Biochemist: Which surface of the ASP external chaperone from Aeromonas sobria does this 87-residue minibinder cover?

The target is: QESVTMDGKQYSTIEVNGQTYLIPDNGSKKRVARSLDSKVPQQTLRRGDVLMQGAASPELTVSGTLLVEADDASAKALATRHGLNFKQSSGGIALLEAKPGTDLNAIATKLKSEGVNVQIELSGAEQQPK

The starting binder is: MSWRERFDRLMRALYNFFKDVWRTAASVEELMRRYRDAESEFGDHFREVEASGGLTEDDRADLQEPKDIYNELMSRILKHIEKWANN

Computed backbone of the complex, before any changes:
């Protein structure tokens, strides 16, 4: 569950939005893949992290935006309580932005525990290193 | 149903489409079809609201923020579909 093999390559995995994604290998993480500690650093999800749905899928980048189902007042309260930047809301959907370095999976889990429907945005158009 | 209630329903459908765009391996053709359907539904809604005889000056100003968030979300969805199409 923390790693899978595809096309003879082993990929670390992470759960985002209730779905399993692959973490692409890169040269700066070769020791992490061979280290006993590799699974701990791979459990956080931060703005700029890169994921794949599968080996043949395009790379997705964590934009830092959270989409929440909440009215304006609730969304602003959630942003304040969780240290997020309120961006805009209408129609019961709000865009909140996480600060750099924030663990978006941790925030999403907290929001879900409060009964809030939330999705972490994965952008296909942008690819940013950590 | 008021225009705000109808807009709310459309936004929830758009949120579900947003969820699907980066979470499924749907074909580019299917994603583009859903994108165009959403564009048509929102366009029809905005045209109907603009055409109604009961829209006040305050209502027209209030309509801009819904249009802005709709445009932002559709732009994000299209960028993702285009990335998929080029892959």

Structural biologist: Binder helices 1 and 3 lie across strands bearing target Leu67, Ile93 and Gln119, and reach the loops around Pro58, Gly91 and Glu121. All structures and outcomes here come from computed predictions and comparisons of their interfaces, not from measurements.

Biochemist: What does D8K+T24K+E65K+P66N do to the binder?

Structural biologist: It scores far above the start and becomes the running best. On helix 3, Glu65 and Pro66 only graze the target, whereas Lys65 forms a salt bridge with target Asp72 and Asn66 hydrogen-bonds to target Ser90. Contacts at binder positions 8 and 24 are unchanged. The new polar pairs may help, but no single mutation can take the credit.

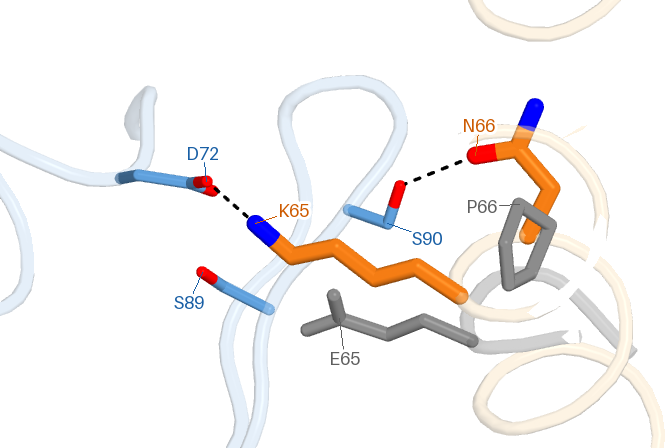
E65K+P66N near target Asp72, Ser89 and Ser90, with old side chains gray, new ones orange and target residues blue. The close-ups each come from a single predicted structure, whose polar contacts are dashed; some don't hold up in repeat predictions, and the text doesn't count them.

Biochemist: How does F7H+Y15I+E72S fare on that background?

Structural biologist: It is far inferior by the score. The binder cannot be placed reliably, so its new contacts are unknown. On helix 1, Phe7 had covered target Ser90 and Gly91, and Tyr15 had rested against target Leu67 and Ile93. Losing that packing, particularly the ring at position 15, is a plausible cause.

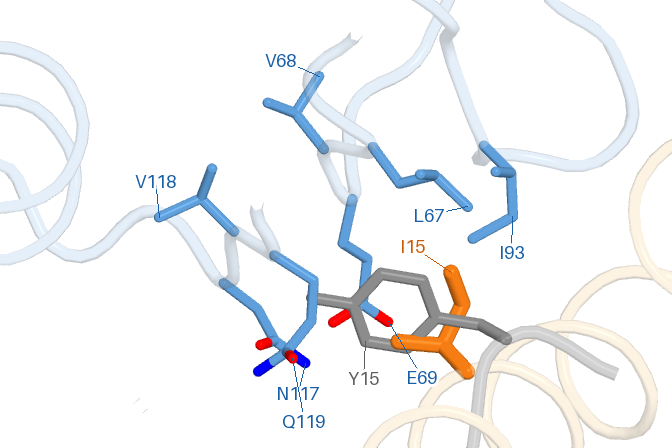
Y15I beside target Leu67, Ile93 and Gln119.

Biochemist: And F7Q+D68S+H80F?

Structural biologist: That design is about level with the running best. Binder Phe80 trades histidine's hydrogen bond to the target Leu122 backbone for broader packing that includes Leu60, while binder Gln7 and Ser68 retain little contact. Gains and losses may cancel.

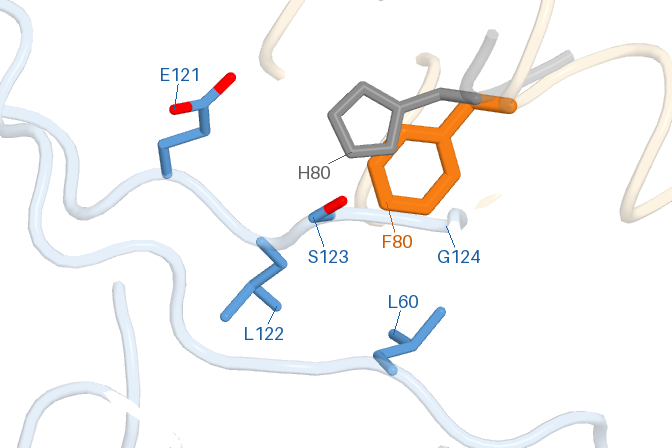
H80F among target Leu60, Leu122, Ser123 and Gly124.

Biochemist: What about Y15N+K19Y+R23P+H80R?

Structural biologist: It scores far below the running best. Of tyrosine's many partners, binder Asn15 keeps only target Ile93. Binder Tyr19 and Arg80 preserve backbone hydrogen bonds, but Pro23 could strain the end of helix 1. The missing ring and the proline are the likeliest burdens.

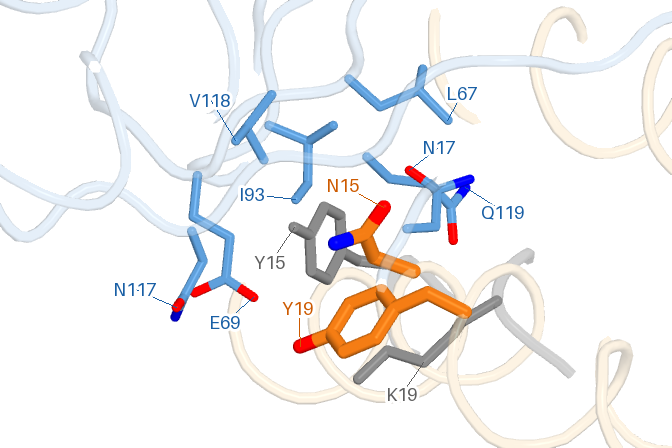
Y15N+K19Y near target Leu67, Ile93 and Gln119.

Biochemist: Where does R12K+K79R+K83F land?

Structural biologist: Superior by the score, it becomes the running best. Binder Lys83 reached only target Gly124; Phe83 also lies against target Pro58 and Leu60, a nonpolar patch that suits a ring. Binder Lys12 keeps the salt bridge to target Glu69, and position 79 still makes no lasting contact. The added packing may contribute, though it is not tested alone.

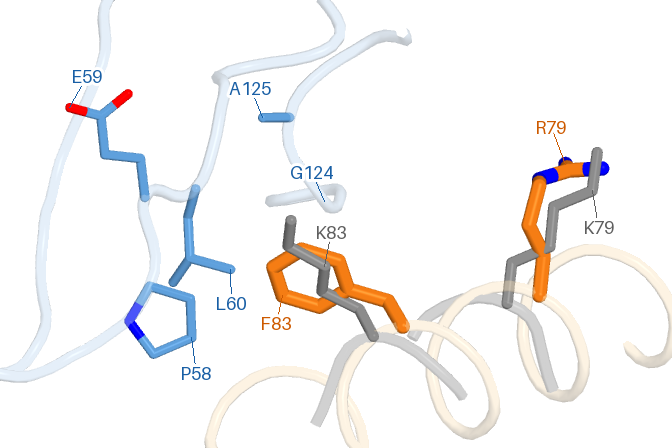
K83F+K79R with target Pro58, Leu60 and Gly124.

Biochemist: What follows from M11S+F83W+N87T?

Structural biologist: The score hardly moves. Binder Trp83 extends the ring's contacts to target Glu59 and Gln127, and Thr87 stays on target Pro58. On helix 1, the shorter Ser11 loses target Gly91, perhaps offsetting any gain.

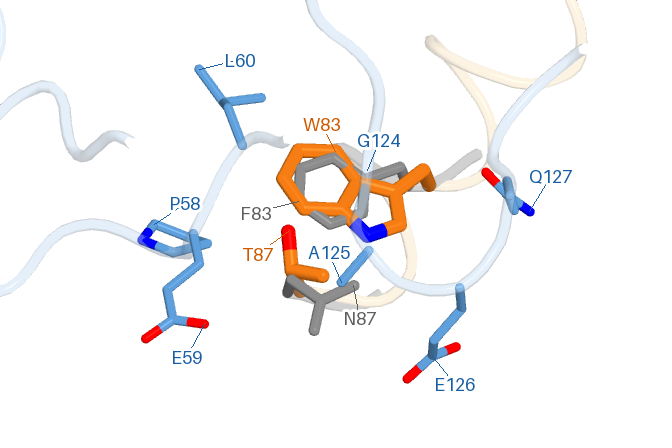
F83W+N87T near target Pro58, Glu59, Leu60 and Gln127.

Biochemist: And K8L+I69Y+F83W?

Structural biologist: This design scores far below the running best. Binder Tyr69 reaches beyond isoleucine's contacts to bond with the target backbone from Ile93 to Leu95. However, binder Trp83 now meets only target Gly124, and binder Lys12 loses its salt bridge. Accommodating a bulky tyrosine may unsettle the rest of the interface.

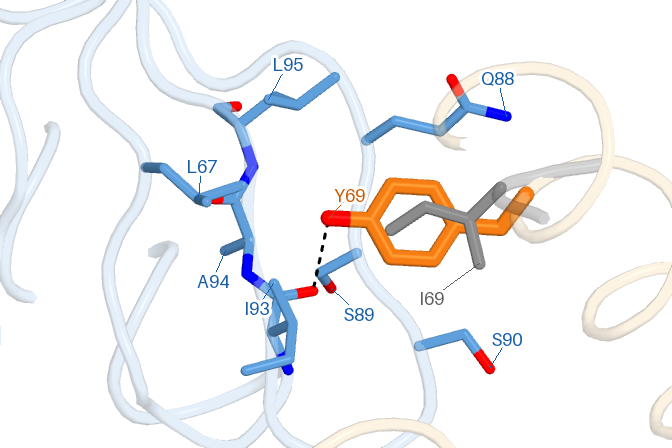
I69Y beside target Gln88, Ile93, Ala94 and Leu95.

Biochemist: How does M11L+W22M+K65L+E72Y compare?

Structural biologist: It is inferior by the score. Binder Met22 gives up tryptophan's packing along target Gln119 to Glu121, and Leu65 cannot pair with target Asp72. Binder Tyr72 gains target Leu67, Leu95 and Glu121, but the binder shifts position, suggesting a poorer overall fit.

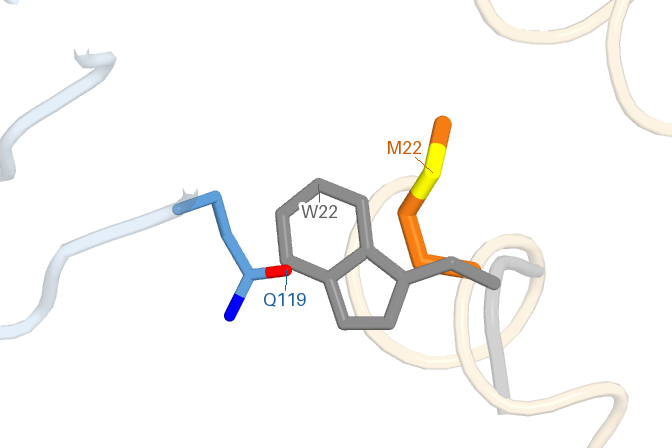
W22M near target Gln119, with the old binder laid onto the new pose.

Biochemist: What happens with K12R+F18Y+R23Y+R76P?

Structural biologist: By the score, it is far inferior. Binder Arg76 had a hydrogen bond to target Thr65 and a salt bridge to target Glu121. Proline loses both and probably distorts helix 3. Binder Tyr23 also drops arginine's hydrogen bonds, while Tyr18 keeps target Leu67.

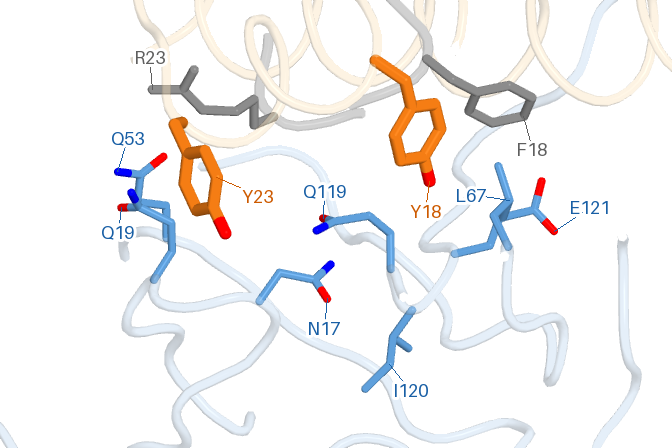
F18Y+R23Y with target Gln19, Gln53, Leu67 and Gln119.

Biochemist: And M11P+K12N+R76K?

Structural biologist: That scores far below the running best, and no trustworthy arrangement emerges. Binder Met11 had covered target Gly91 and Ile93, and Lys12 had paired with target Glu69. A proline inside helix 1 may disrupt this stretch, and asparagine lacks the charge for that pair.

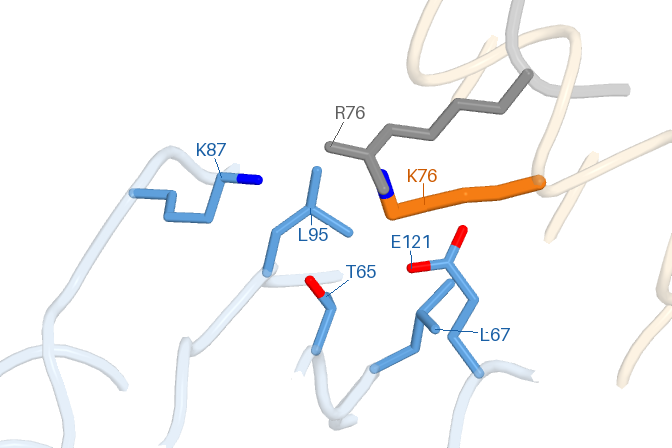
R76K near target Thr65, Lys87 and Glu121.

Biochemist: What of K8R+Y15F+N66D+H80M?

Structural biologist: It roughly ties the running best. Binder Phe15 loses tyrosine's hydrogen bond to the target Val118 backbone but still covers Leu67 and Ile93, suggesting that the ring matters more than the hydroxyl. Binder Asp66 preserves the bond to target Ser90, while Met80 loses the one to target Leu122.

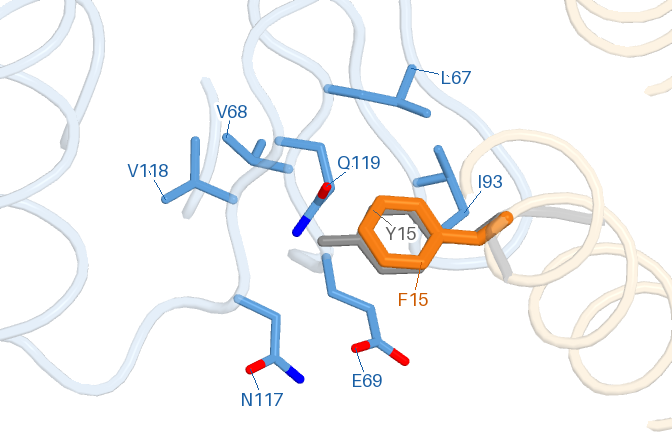
Y15F beside target Leu67, Ile93 and Val118.

Biochemist: How does M11T+F83V+W84L do?

Structural biologist: It scores below the running best. At the end of helix 3, Val83 and Leu84 largely abandon target Pro58 and Leu60, which both rings had covered. Binder Thr11 keeps target Ile93 and bonds to the Gly91 backbone. Removing both rings together may be the cost.

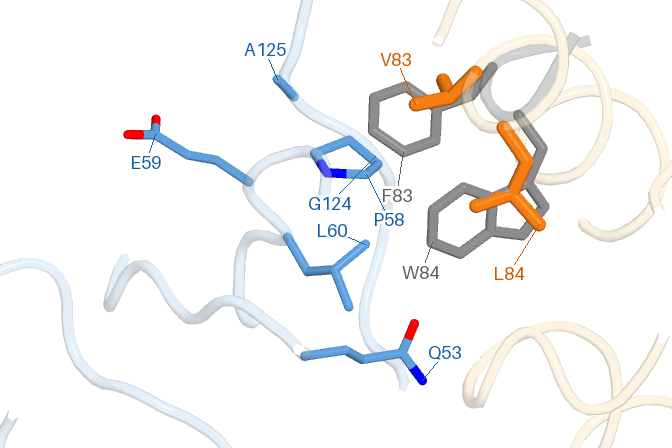
F83V+W84L near target Pro58, Leu60 and Gly124.

Biochemist: And D68T+R76K+H80D?

Structural biologist: There is little change in score. Binder Lys76 preserves the salt bridge to target Glu121, though it approaches the like-charged target Lys87. Binder Asp80 bonds to target Ser123 but sits near the acidic Glu121, and binder Thr68 makes little contact. Lysine appears an adequate substitute for arginine here.

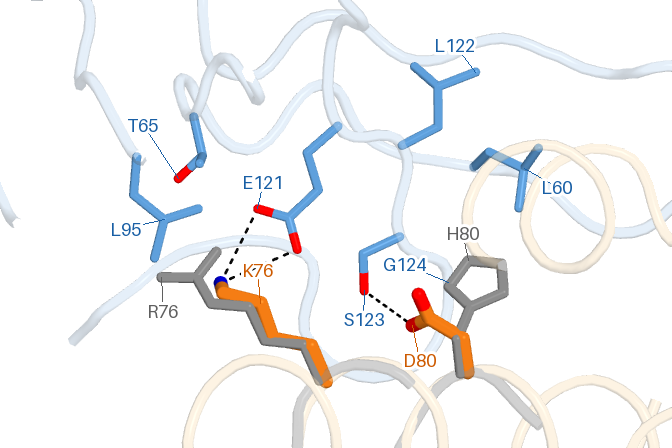
H80D+R76K with target Thr65, Glu121 and Ser123.

Biochemist: What does Y15F+K65E+N87Q give?

Structural biologist: It scores about the same as the running best. Binder Phe15 again covers target Leu67 and Ile93, and Gln87 stays on target Pro58. Binder Glu65 replaces the salt bridge to target Asp72 with a like-charge approach, so that bridge seems dispensable.

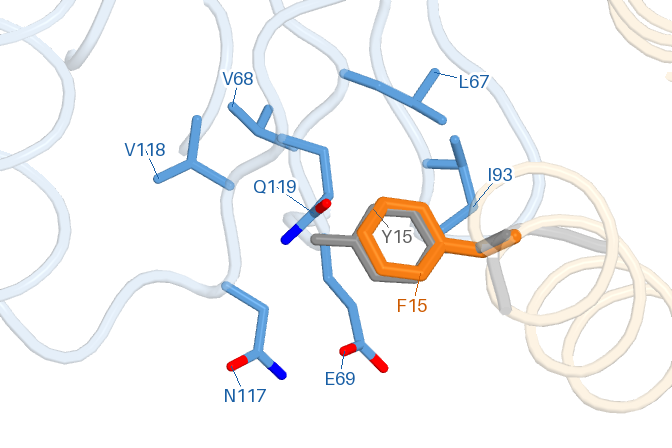
Y15F among target Leu67, Val68 and Ile93.

Biochemist: How about W22Q+R23A+L73I?

Structural biologist: This design scores above the running best and takes its place. Where binder Trp22 simply lay against the target, Gln22 hydrogen-bonds to target Gln119 and the backbone of Ile120 and Leu122. An amide suits exposed backbone because it both donates and accepts hydrogen bonds. Binder Ala23 loses target Gln19 but keeps a backbone bond to Gln53, and binder position 73 switches from target Leu95 to Leu67. Any of the three mutations could contribute.

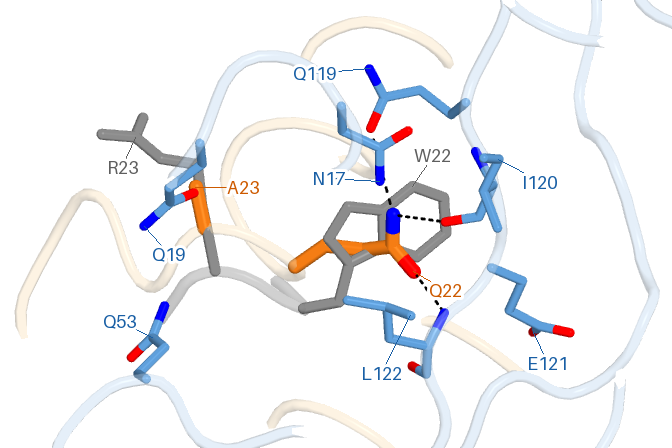
W22Q+R23A near target Gln53, Gln119, Ile120 and Leu122.

Biochemist: And F18K+N66H+F83G?

Structural biologist: The result is essentially a tie. Binder Lys18 keeps target Leu67 and adds a salt bridge to Glu121, while binder His66 loses its hydrogen bond and Gly83 loses the ring's packing. The new bridge may compensate, and binder Trp84 still supplies a ring at that end.

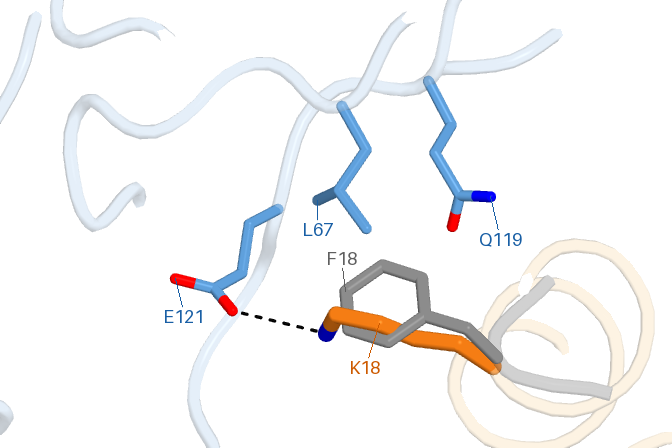
F18K beside target Leu67, Gln119 and Glu121.

Biochemist: Where does A23Y+K24Y+W84F fall?

Structural biologist: It scores neither clearly above nor below the running best. Binder Tyr23 adds packing against target Gln19 and Tyr21, while binder Tyr24 remains peripheral and Phe84 loses most of tryptophan's contact with target Gln53 and Leu60. These changes may balance.

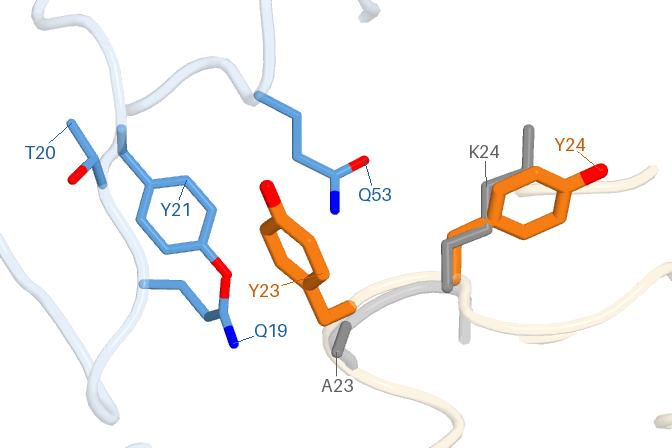
A23Y+K24Y with target Gln19, Tyr21 and Gln53.

Biochemist: What about K19L+Q22V+A23S?

Structural biologist: The score stays about level. Binder Val22 exchanges glutamine's hydrogen bonds for packing against target Leu122, Leu19 additionally reaches target Asn17, and binder Ser23 keeps the backbone bond. Those glutamine bonds thus appear replaceable.

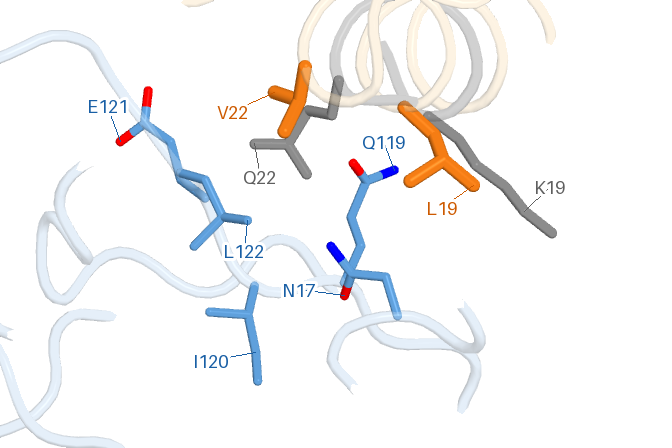
Q22V+K19L near target Asn17, Gln119 and Leu122.

Biochemist: And F7Q+F18Q+A23S+N87M?

Structural biologist: It is comparable by the score. Binder Gln7 only brushes target Ser90, binder Gln18 retains just target Leu67, and binder Gln22 loses some hydrogen bonds. The contacts do not explain why these losses cost so little.

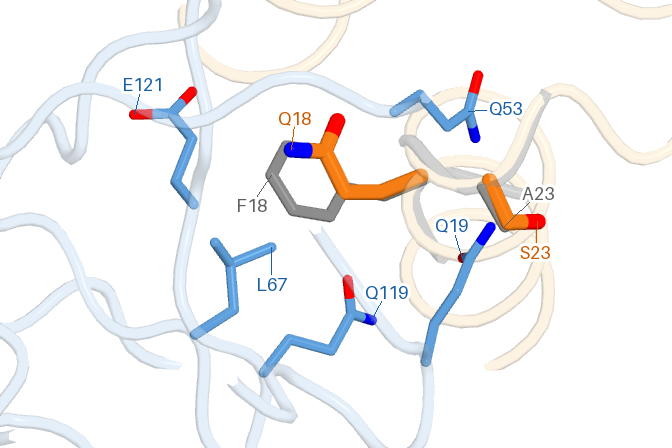
F18Q+A23S with target Gln53, Leu67 and Gln119.

Biochemist: Which design ranks highest overall?

Structural biologist: The one combining D8K+T24K+E65K+P66N, R12K+K79R+K83F and W22Q+R23A+L73I. It scores far above the start, and its interface is confidently predicted.

Its sequence is: MSWRERFKRLMKALYNFFKDVQAKAASVEELMRRYRDAESEFGDHFREVEASGGLTEDDRADLQKNKDIYNEIMSRILRHIEFWANN

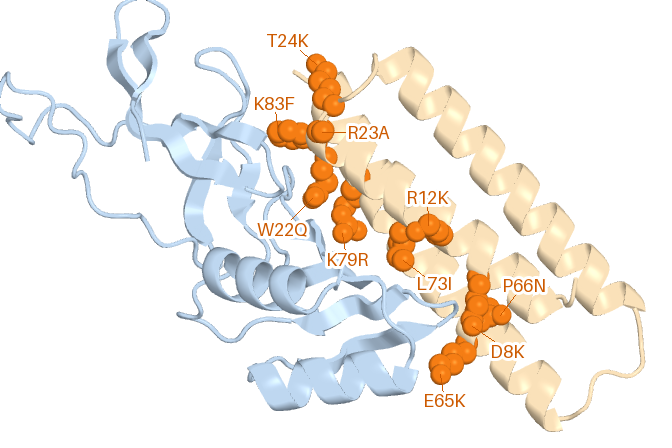
The whole final complex, with the target pale blue, the binder pale orange and side chains that differ from the start as orange spheres.

Biochemist: So what does this target want from a binder?

Structural biologist: On helix 1, the predictions favor tyrosine or phenylalanine at position 15, over target Leu67 and Ile93, and a positive side chain at 12, facing target Glu69. Glutamine at binder position 22 suits the target backbone around Ile120, although valine is tolerated. On helix 3, they favor arginine or lysine at 76, facing target Glu121, isoleucine at binder position 69, and an aromatic ring in at least one of positions 83 and 84, near target Pro58 and Leu60.

Binder Lys65 and Asn66 find polar partners but can be replaced, and positions 7, 18 and 80 also allow variety. The predictions disfavor prolines at helical positions 11, 23 and 76, losing the ring at 15, tyrosine at 69, and shrinking 83 and 84 together. Because every design changes several residues, each preference remains an inference.